# A minibinder on the strands and flanking helix of an RNase P protein

The surface covered by this binder is a patch of largely nonpolar β-strand side chains, bordered by a helix and by loops bearing lysine and arginine. It belongs to the ribonuclease P protein component from Chloroflexota.

Target sequence: MVALNRALRLRKSSDFQRARQQGRMLTSRLLILVWAPNNLTTLRVGFVVSKRISKRAVERNYIKRLLGEAVRPVLADLPTGWDIILSAKHQASGVDLSTLKEDITTLLRRARLLDQVPGASS

Starting binder, 69 residues: PSPEERAFEALLREFGVEASDFSEAQLAALFYYFQRGNPASMFFLVMGAEEPKGRAELEREGERVLARQ

This is the structural model for those sequences.
């Protein structure tokens, strides 16, 4: 289970303020990634989906669930002490889970939140 | 428009919004963070502005930015 519902209730203003103040950002064709130190011993992962992608909450929640499934294979490899927020861009609409997983993994490596592929950094 | 303004507008489009979605004060706040190399602040301000409280906060922040001129 992704810890989204308990660890990253992004409705708390303090969580937004920390990511806003200390967050770094990268984008890909499909996604936006923000990550910030949280001064805890835990990893927290959150998902944000704009109302511009869908005005229907049920569709936004479905996209959030897809993002959760896409990050799940690498959760154990992510460092504690970080808040990581993922948001889907409109280009992610209709993309299969396999493509999302590849994009997430690449993005997290660019952020240095996952180890580099062997031979990528001599 | 300048290359900087084009880059700012392109980043807004990455977030799924347009400059025309915002007031002058709101844009001033967003541009302030853009110029300081803080796109994460821009992103969360844009997402927060989907709610009335967040939009009002963005407006107030922009008014402060403009007043410092």
């Amino acid at each position: 289970m992704v810890a989204l519902n308990r660890a990253l209730r992004l409705r708390k203003s303090s969580d937004f303020q920390r990511a806003r103040q200390q967050g770094r950002m990268l984008t890909s064709r499909l996604l936006i990634l923000v990550w910030a130190p949280n001064n805890l011993t835990t990893l927290r992962v959150g998902f944000v989906v704009s109302k511009r992608i869908s005005k229907r909450a049920v569709e936004r929640n479905y996209i959030k669930r897809l993002l959760g499934e896409a990050v799940r294979p690498v959760l154990a490899d992510l460092p504690t002490g970080w808040d990581i927020i993922l948001s889907a861009k409109h280009q992610a609409s209709g993309v299969d889970l396999s493509t999302l997983k590849e994009d997430i993994t690449t993005l997290l490596r660019r952020a240095r939140l996952l180890d580099q592929v062997p031979g990528a950094s001599s | 428009p300048s290359p900087e303004e084009r880059a700012f507008e392109a980043l807004l489009r990455e977030f799924g919004v347009e400059a025309s979605d915002f007031s002058e004060a709101q844009l001033a706040a967003l541009f302030y963070y853009f110029q300081r190399g803080n796109p994460a602040s821009m992103f969360f301000l844009v997402m927060g502005a989907e709610e009335p409280k967040g939009r009002a906060e963005l407006e107030r922040e922009g008014e402060r930015v403009l007043a410092r001129q």

Every structure and effect described here comes from computational prediction, not from measurement.

The binder's third helix lies across the patch. Its Phe44 sits among target Phe16, Ala19, Arg20, Val34 and Ile85, while Phe43 rests on target Ile32 and Ser87. Below, residues belong to the binder unless assigned to the target. Each trial is compared with the working design, the best so far, and its mutations are dropped unless described as kept.

## The third helix and the loop before it

Trial 1 combines p.Val17Tyr, p.Phe44Trp and p.Glu50Trp, and is predicted to bind far worse. Beforehand, Val17 touches target Arg52, Phe44 occupies its pocket, and Glu50 hydrogen-bonds to target Ser50 and the backbone of target Lys51. The variant cannot be placed reliably. All three side chains grow, so crowding is plausible, but none can be singled out.

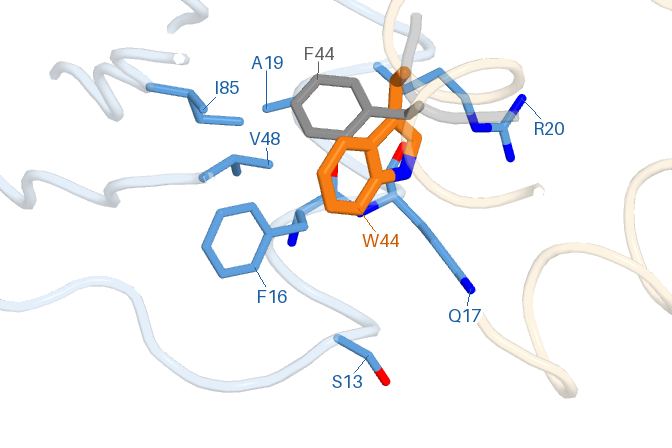
The mutation p.Phe44Trp near target Phe16, Arg20 and Ile85, with the old side chain gray, the new one orange and target residues blue. Each close-up shows one of several predicted models, with close polar atoms joined by dashes; the text counts only contacts that most of the models share.

Trial 2, p.Phe44Asp alone, is strongly disfavored by the calculation. The ring that bridges the target's helix and strands is gone, and no dependable complex emerges. Aspartate probably leaves the pocket underfilled while bringing a charge that is costly to bury.

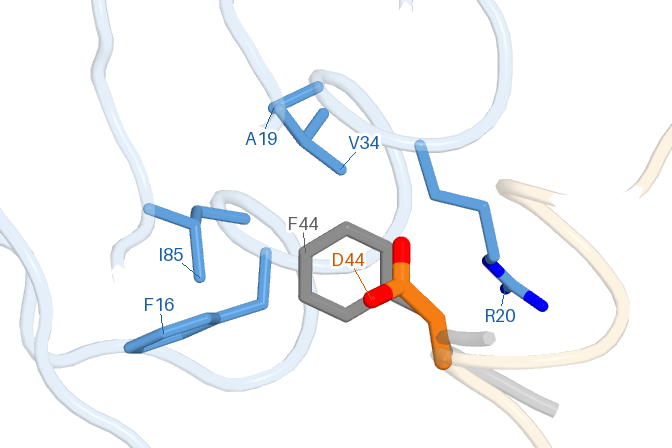
Binder p.Phe44Asp among target Phe16, Ala19, Arg20, Val34 and Ile85.

Trial 3 introduces p.Val17Ile, p.Leu45Ala and p.Glu50Asp, leaving predicted binding about the same. Ile17 still meets target Arg52, and Asp50 retains the hydrogen bonds to target Ser50 and Lys51. Ala45 gives up only a glancing contact with target Arg20.

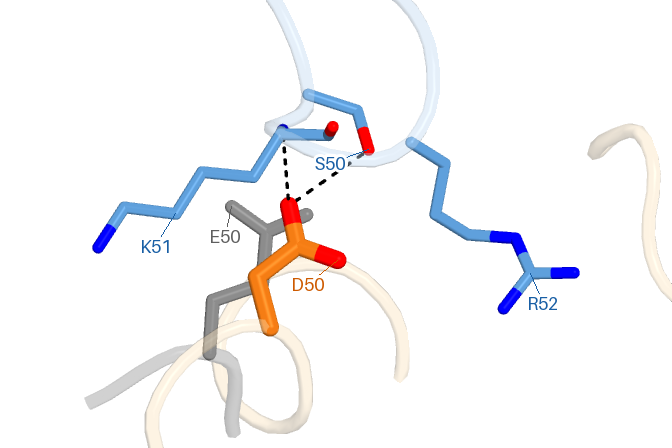
Binder p.Glu50Asp beside target Ser50, Lys51 and Arg52.

Trial 4, p.Asn38Asp, is expected to enhance affinity and is kept. This loop residue only grazes target Arg20 before and after, so the contacts do not explain the gain. Longer-range attraction between the new carboxylate and the basic target is one possibility.

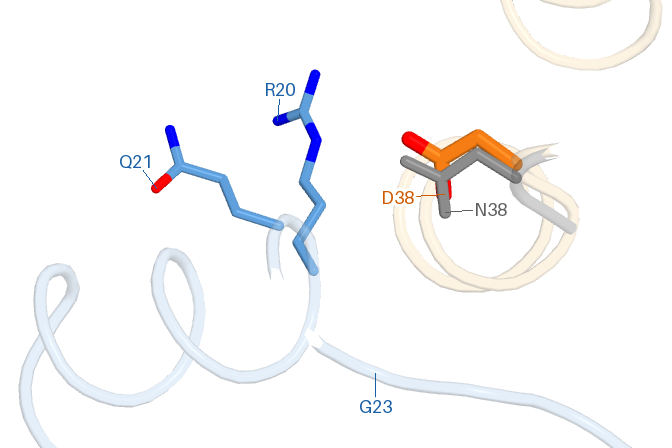
Binder p.Asn38Asp near target Arg20, Gln21 and Gly23.

Trial 5, p.Phe44Glu, is predicted to diminish binding sharply. The ring's pocket contacts give way to an uncertain placement of the binder. Glutamate reaches farther than aspartate, but presumably suits these nonpolar surroundings just as poorly.

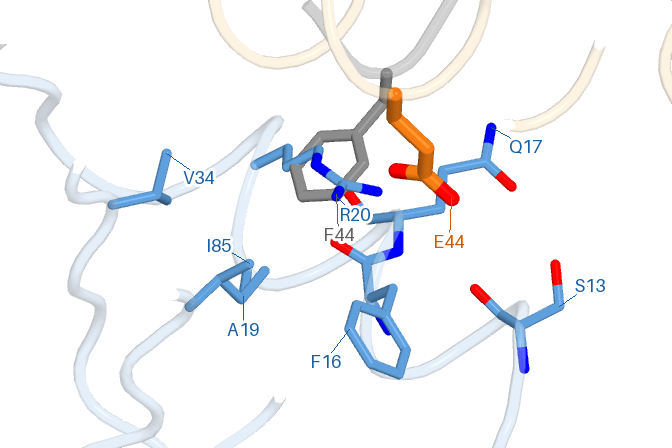
Binder p.Phe44Glu with target Phe16, Arg20, Val34 and Ile85.

Trial 6 brings together p.Ser41Ala, p.Met47Glu and p.Lys53Glu; the calculation favors the set, and all three are kept. Met47 lies against target Val48 and Ser50, whereas Glu47 touches target Val48 and forms a salt bridge with target Arg52. Ala41 loses serine's hydrogen bond to the backbone of target Arg20, and position 53, in the fourth helix, has no stable contact either way.

Elsewhere, Ala40 gains target Val34, while Glu50 loses its contacts with target Lys51 and its packing against target Ser50. The new salt bridge and added negative charge may outweigh the losses, though no mutation is tested separately.

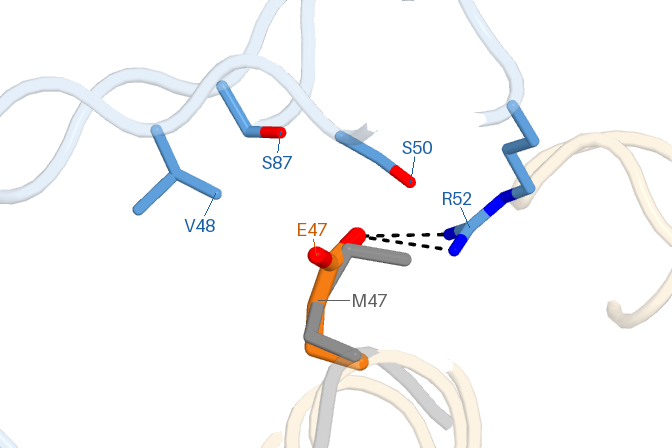
Binder p.Met47Glu beside target Val48, Ser50, Arg52 and Ser87.

## Across the strands toward the basic loop

Trial 7, with p.Ala40Phe, p.Phe44Val and p.Glu61Tyr, is expected to reduce affinity greatly. In the working design, Ala40 fits against target Gly23 and Val34, Phe44 fills its pocket, and Glu61 skims target Arg20. The variant has no trustworthy docked arrangement. Extra bulk at 40 apparently does not make up for less at 44, and the tyrosine may also contribute.

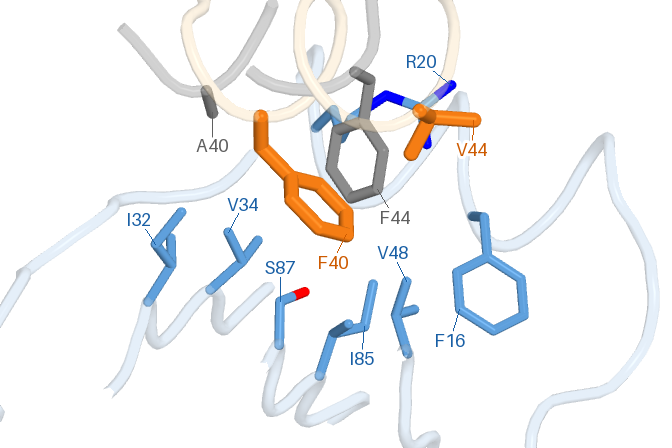
Binder p.Ala40Phe and p.Phe44Val near target Phe16, Arg20, Val34 and Ile85.

Trial 8 pairs p.Val46Ile with p.Glu51Asp and is heavily disfavored by the calculation. Val46 has only marginal contact with target Arg52, while Glu51, in a loop, forms a salt bridge with target Lys51. A shorter acid might miss that lysine, but the variant's position is too uncertain to tell.

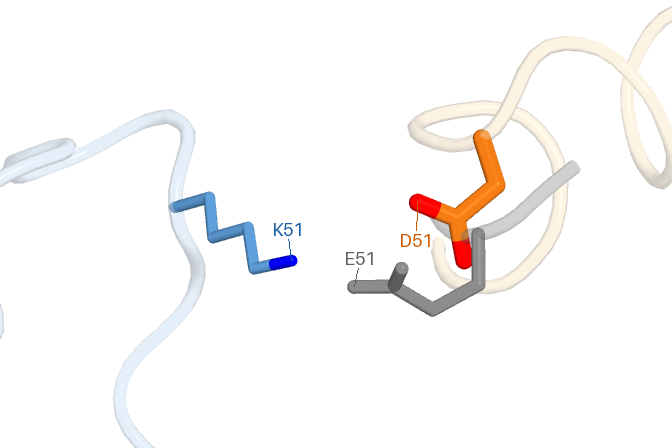
Binder p.Glu51Asp and target Lys51.

Trial 9 makes p.Ala40Leu, p.Glu47Leu and p.Glu50Asp, and is predicted to bind worse. Leu40 adds target Arg20 and Met25 to alanine's contacts, Phe43 gains target Met25 and Val34, and Asp50 preserves glutamate's polar links. Leu47 still touches target Val48 but cannot form the salt bridge with target Arg52. That loss may matter more than the extra packing.

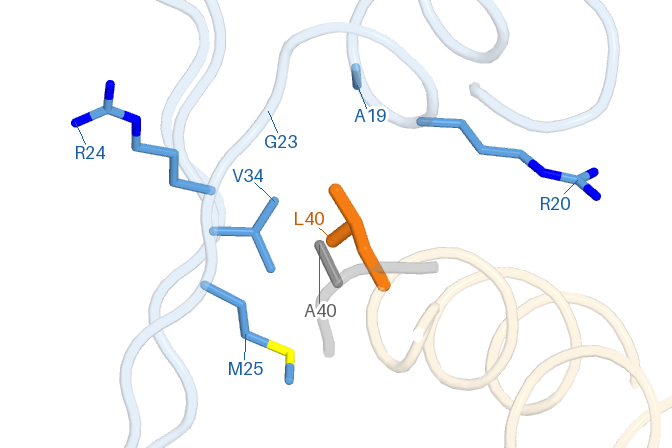
Binder p.Ala40Leu among target Arg20, Gly23, Met25 and Val34.

## The first helix and the rim around target Met25 and Arg20

Trial 10 applies p.Leu11Met, p.Phe15Glu and p.Val46Tyr, which together are predicted to diminish binding severely. Phe15 normally covers target Met25 and Ile32, with a backbone hydrogen bond to target Arg52; Leu11 and Val46 lie at the margins. The variant finds no convincing placement, perhaps because a charge replaces a nonpolar contact or because tyrosine crowds the interface.

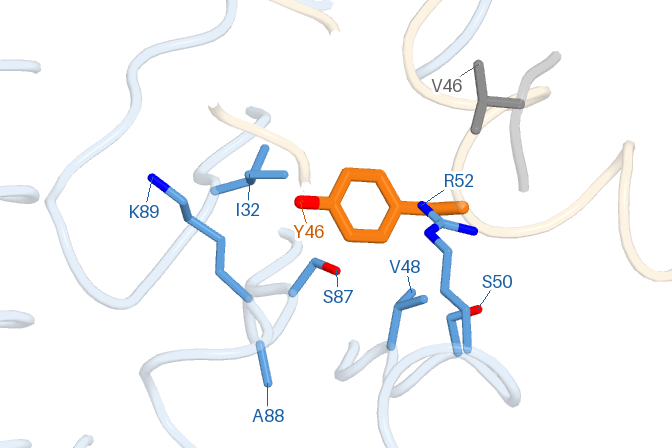
Binder p.Val46Tyr, overlaid on the earlier design's pose, near target Val48, Arg52 and Lys89.

In trial 11, p.Asp38Ser and p.Pro39Val are expected to reduce affinity substantially. Ser38 loses the faint contact with target Arg20, and Val39 meets target Met25 as proline does. Ala40 leaves target Val34, while Ala41 gains a backbone-to-backbone hydrogen bond with target Arg20. These modest shifts do not explain so large an effect.

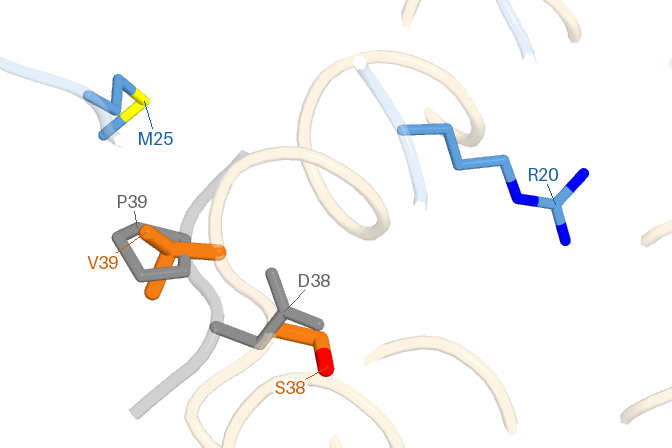
Binder p.Asp38Ser and p.Pro39Val beside target Arg20 and Met25.

Trial 12, p.Glu14Asn with p.Leu45Phe, is predicted to bind much worse. Glu14 hydrogen-bonds to target Thr27 and pairs with target Lys89, and Leu45 leans on target Arg20. The new contacts cannot be read with confidence. Neutral asparagine cannot sustain a salt bridge, although the larger ring at 45 could also be responsible.

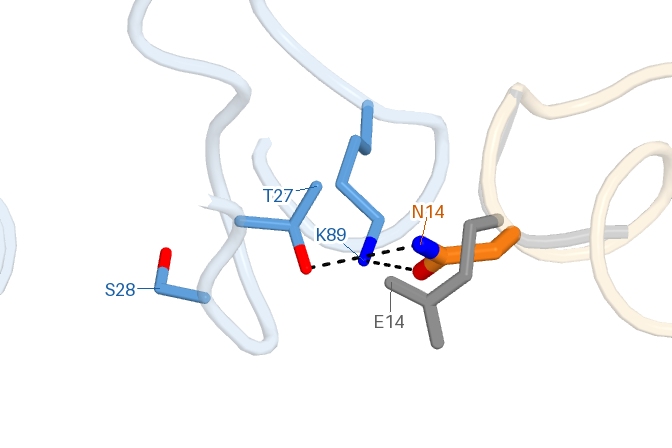
Binder p.Glu14Asn near target Thr27, Ser28 and Lys89.

Trial 13 tests p.Phe44Pro, which the calculation strongly disfavors. Without the ring's contacts, the binder has no well-defined position. Proline can distort a helix, but the similar results with aspartate and glutamate suggest that losing the ring is a shared cause.

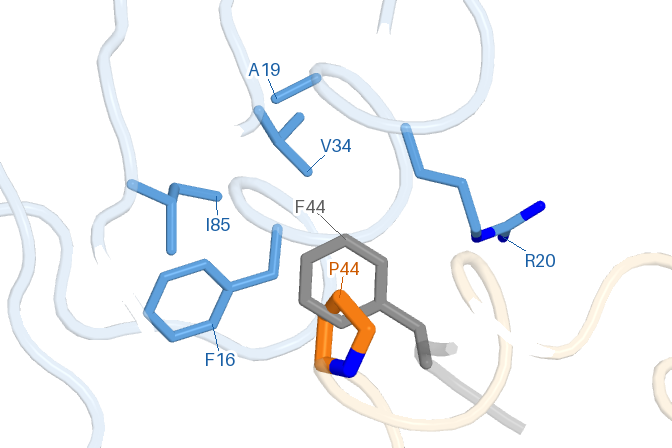
Binder p.Phe44Pro among target Phe16, Ala19, Arg20, Val34 and Ile85.

Trial 14 combines p.Asp38Asn and p.Pro39Gly; the pair is predicted to boost binding and is kept. The restored Asn38 hydrogen-bonds to the backbone of target Arg20, a residue that aspartate only brushes. Gly39 largely releases target Met25, which Leu11 now contacts. Ala40 trades target Val34 for target Arg24, Phe43 gains target Val34, and Leu45 leaves target Arg20.

Glycine may let the start of the helix settle differently. Because asparagine is the less favored residue in trial 4, the preference at 38 may also depend on its neighbors.

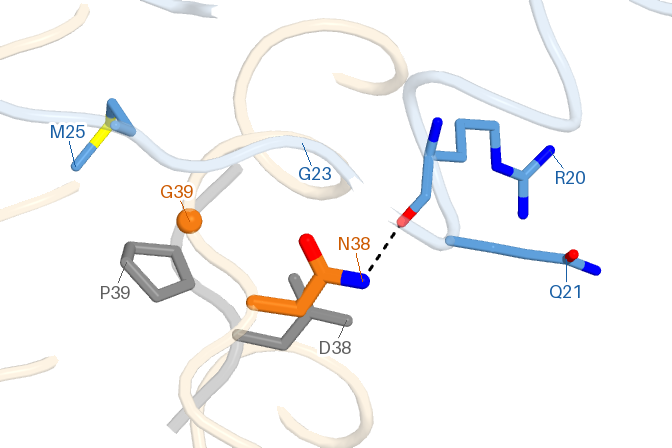
Binder p.Asp38Asn and p.Pro39Gly near target Arg20, Gly23 and Met25.

## The aromatic center and its borders

Trial 15, p.Asn38Trp plus p.Phe43Asp, is expected to reduce affinity steeply. It removes both the asparagine bonded to target Arg20 and a ring spanning target Ile32, Val34, Val48, Ile85 and Ser87. No reliable complex results. A charge on that mostly nonpolar surface is a likely cause, though tryptophan's share is unknown.

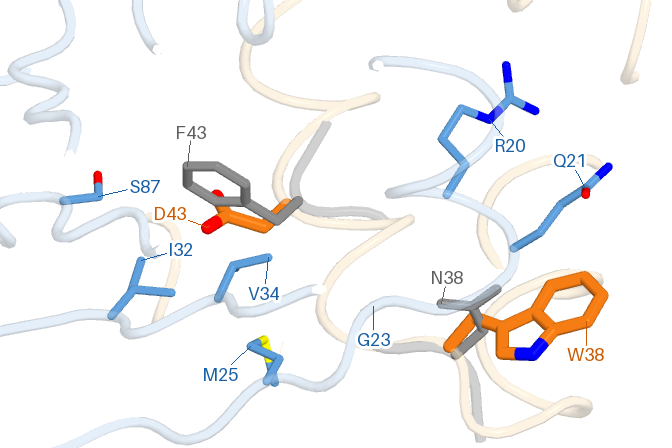
Binder p.Asn38Trp and p.Phe43Asp, overlaid on the earlier design's pose, with target Arg20, Ile32, Val34 and Ser87.

Trial 16 introduces p.Ala40Arg and p.Glu50Leu, and is predicted to bind far worse. Ala40 sits close against target Gly23 and Arg24, and Glu50 forms a salt bridge with target Arg52. The variant's placement is unresolved. Both mutations make the binder less negative, which probably suits this basic surface poorly.

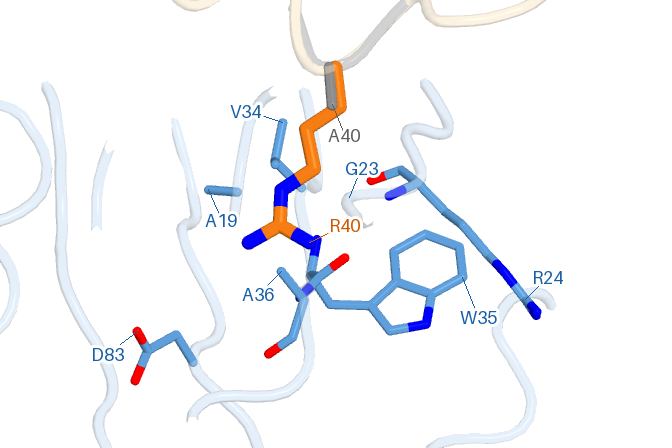
Binder p.Ala40Arg, overlaid on the earlier design's pose, near target Gly23, Arg24 and Val34.

With p.Gly48Ala, trial 17 leaves expected affinity essentially unchanged. Neither residue makes a lasting target contact, so there seems to be room for a methyl group. Leu45 regains target Arg20, while Glu50 loses its packing against target Arg52.

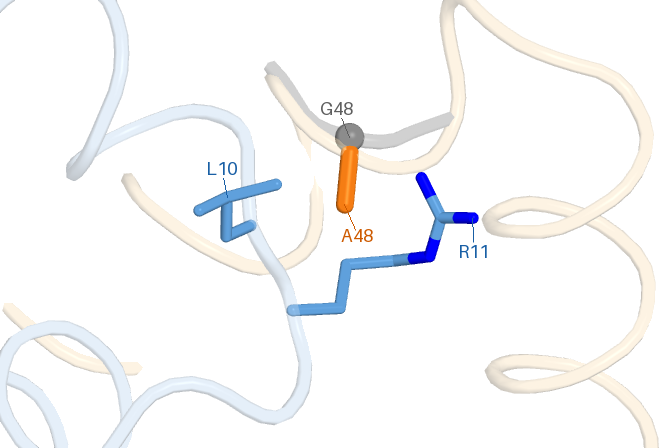
Binder p.Gly48Ala with target Leu10 and Arg11.

Trial 18 joins p.Gly16Trp and p.Val17Glu, a pair strongly disfavored by the calculation. In this loop, Gly16 grazes target Arg52 and Val17 rests against it. Glutamate might seem a natural partner for arginine, yet the variant cannot be positioned with confidence. Losing glycine's backbone freedom or valine's packing could disturb the loop.

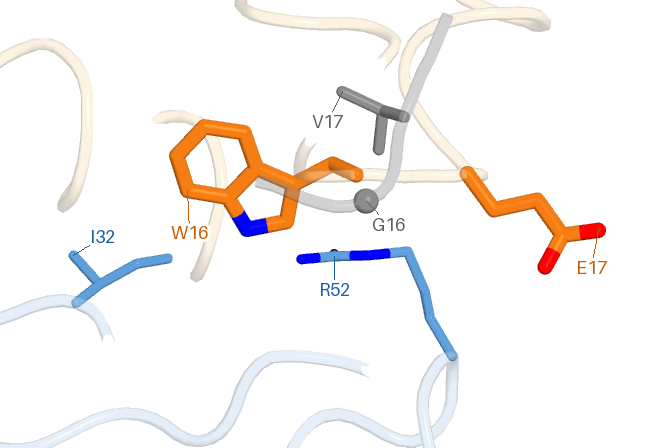
Binder p.Gly16Trp and p.Val17Glu, overlaid on the earlier design's pose, near target Ile32 and Arg52.

Trial 19 makes p.Phe15Trp, p.Phe43Tyr and p.Gly48Leu, and is predicted to diminish binding greatly. Trp15 retains phenylalanine's contacts, and Leu48 reaches target Phe16. Tyr43 gains a hydrogen bond to target Ser87 but loses target Val48 and Ile85. Leu11 and Val17 also lose their packing, and Glu14 its hydrogen bond to target Thr27, suggesting that the added bulk shifts the binder.

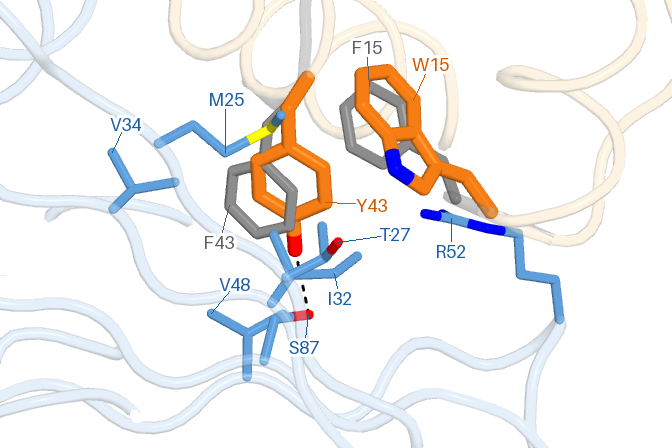
Binder p.Phe15Trp and p.Phe43Tyr among target Met25, Ile32, Val34 and Ser87.

## The whole interface

The overall best design comes from trial 14 and is predicted to bind far better than the start. It carries p.Pro39Gly, p.Ser41Ala, p.Met47Glu and p.Lys53Glu.

Final sequence: PSPEERAFEALLREFGVEASDFSEAQLAALFYYFQRGNGAAMFFLVEGAEEPEGRAELEREGERVLARQ

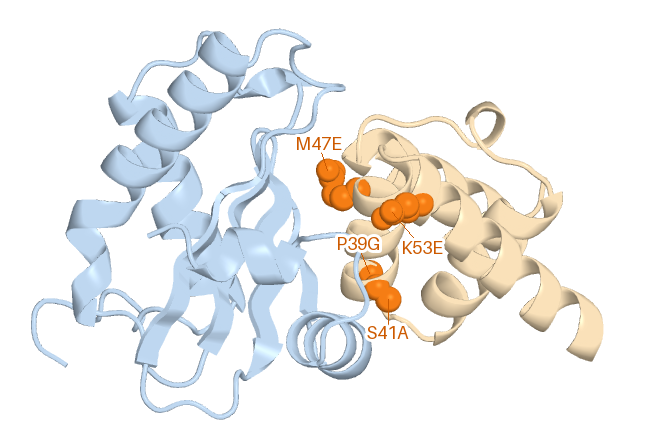
The final complex, with the target pale blue, the binder pale orange and side chains that differ from the start as orange spheres.

The predictions favor a center of phenylalanines: Phe44 between the target's helix and strands, Phe43 across the strands, and Phe15 over target Met25 and Ile32. The evidence is firmest for Phe44, the only one of these mutated alone. Nearby, they favor small residues at 39 to 41, with Asn38 reaching the target backbone.

At the rim, the favored design sets acids against bases: Glu14 with target Lys89, Glu47 and Glu50 with target Arg52, and Glu61 with target Arg20. The predictions argue against an acid or proline at 44 and, less directly, against charging the other aromatic sites, adding bulk around the center, or giving up the rim's salt bridges.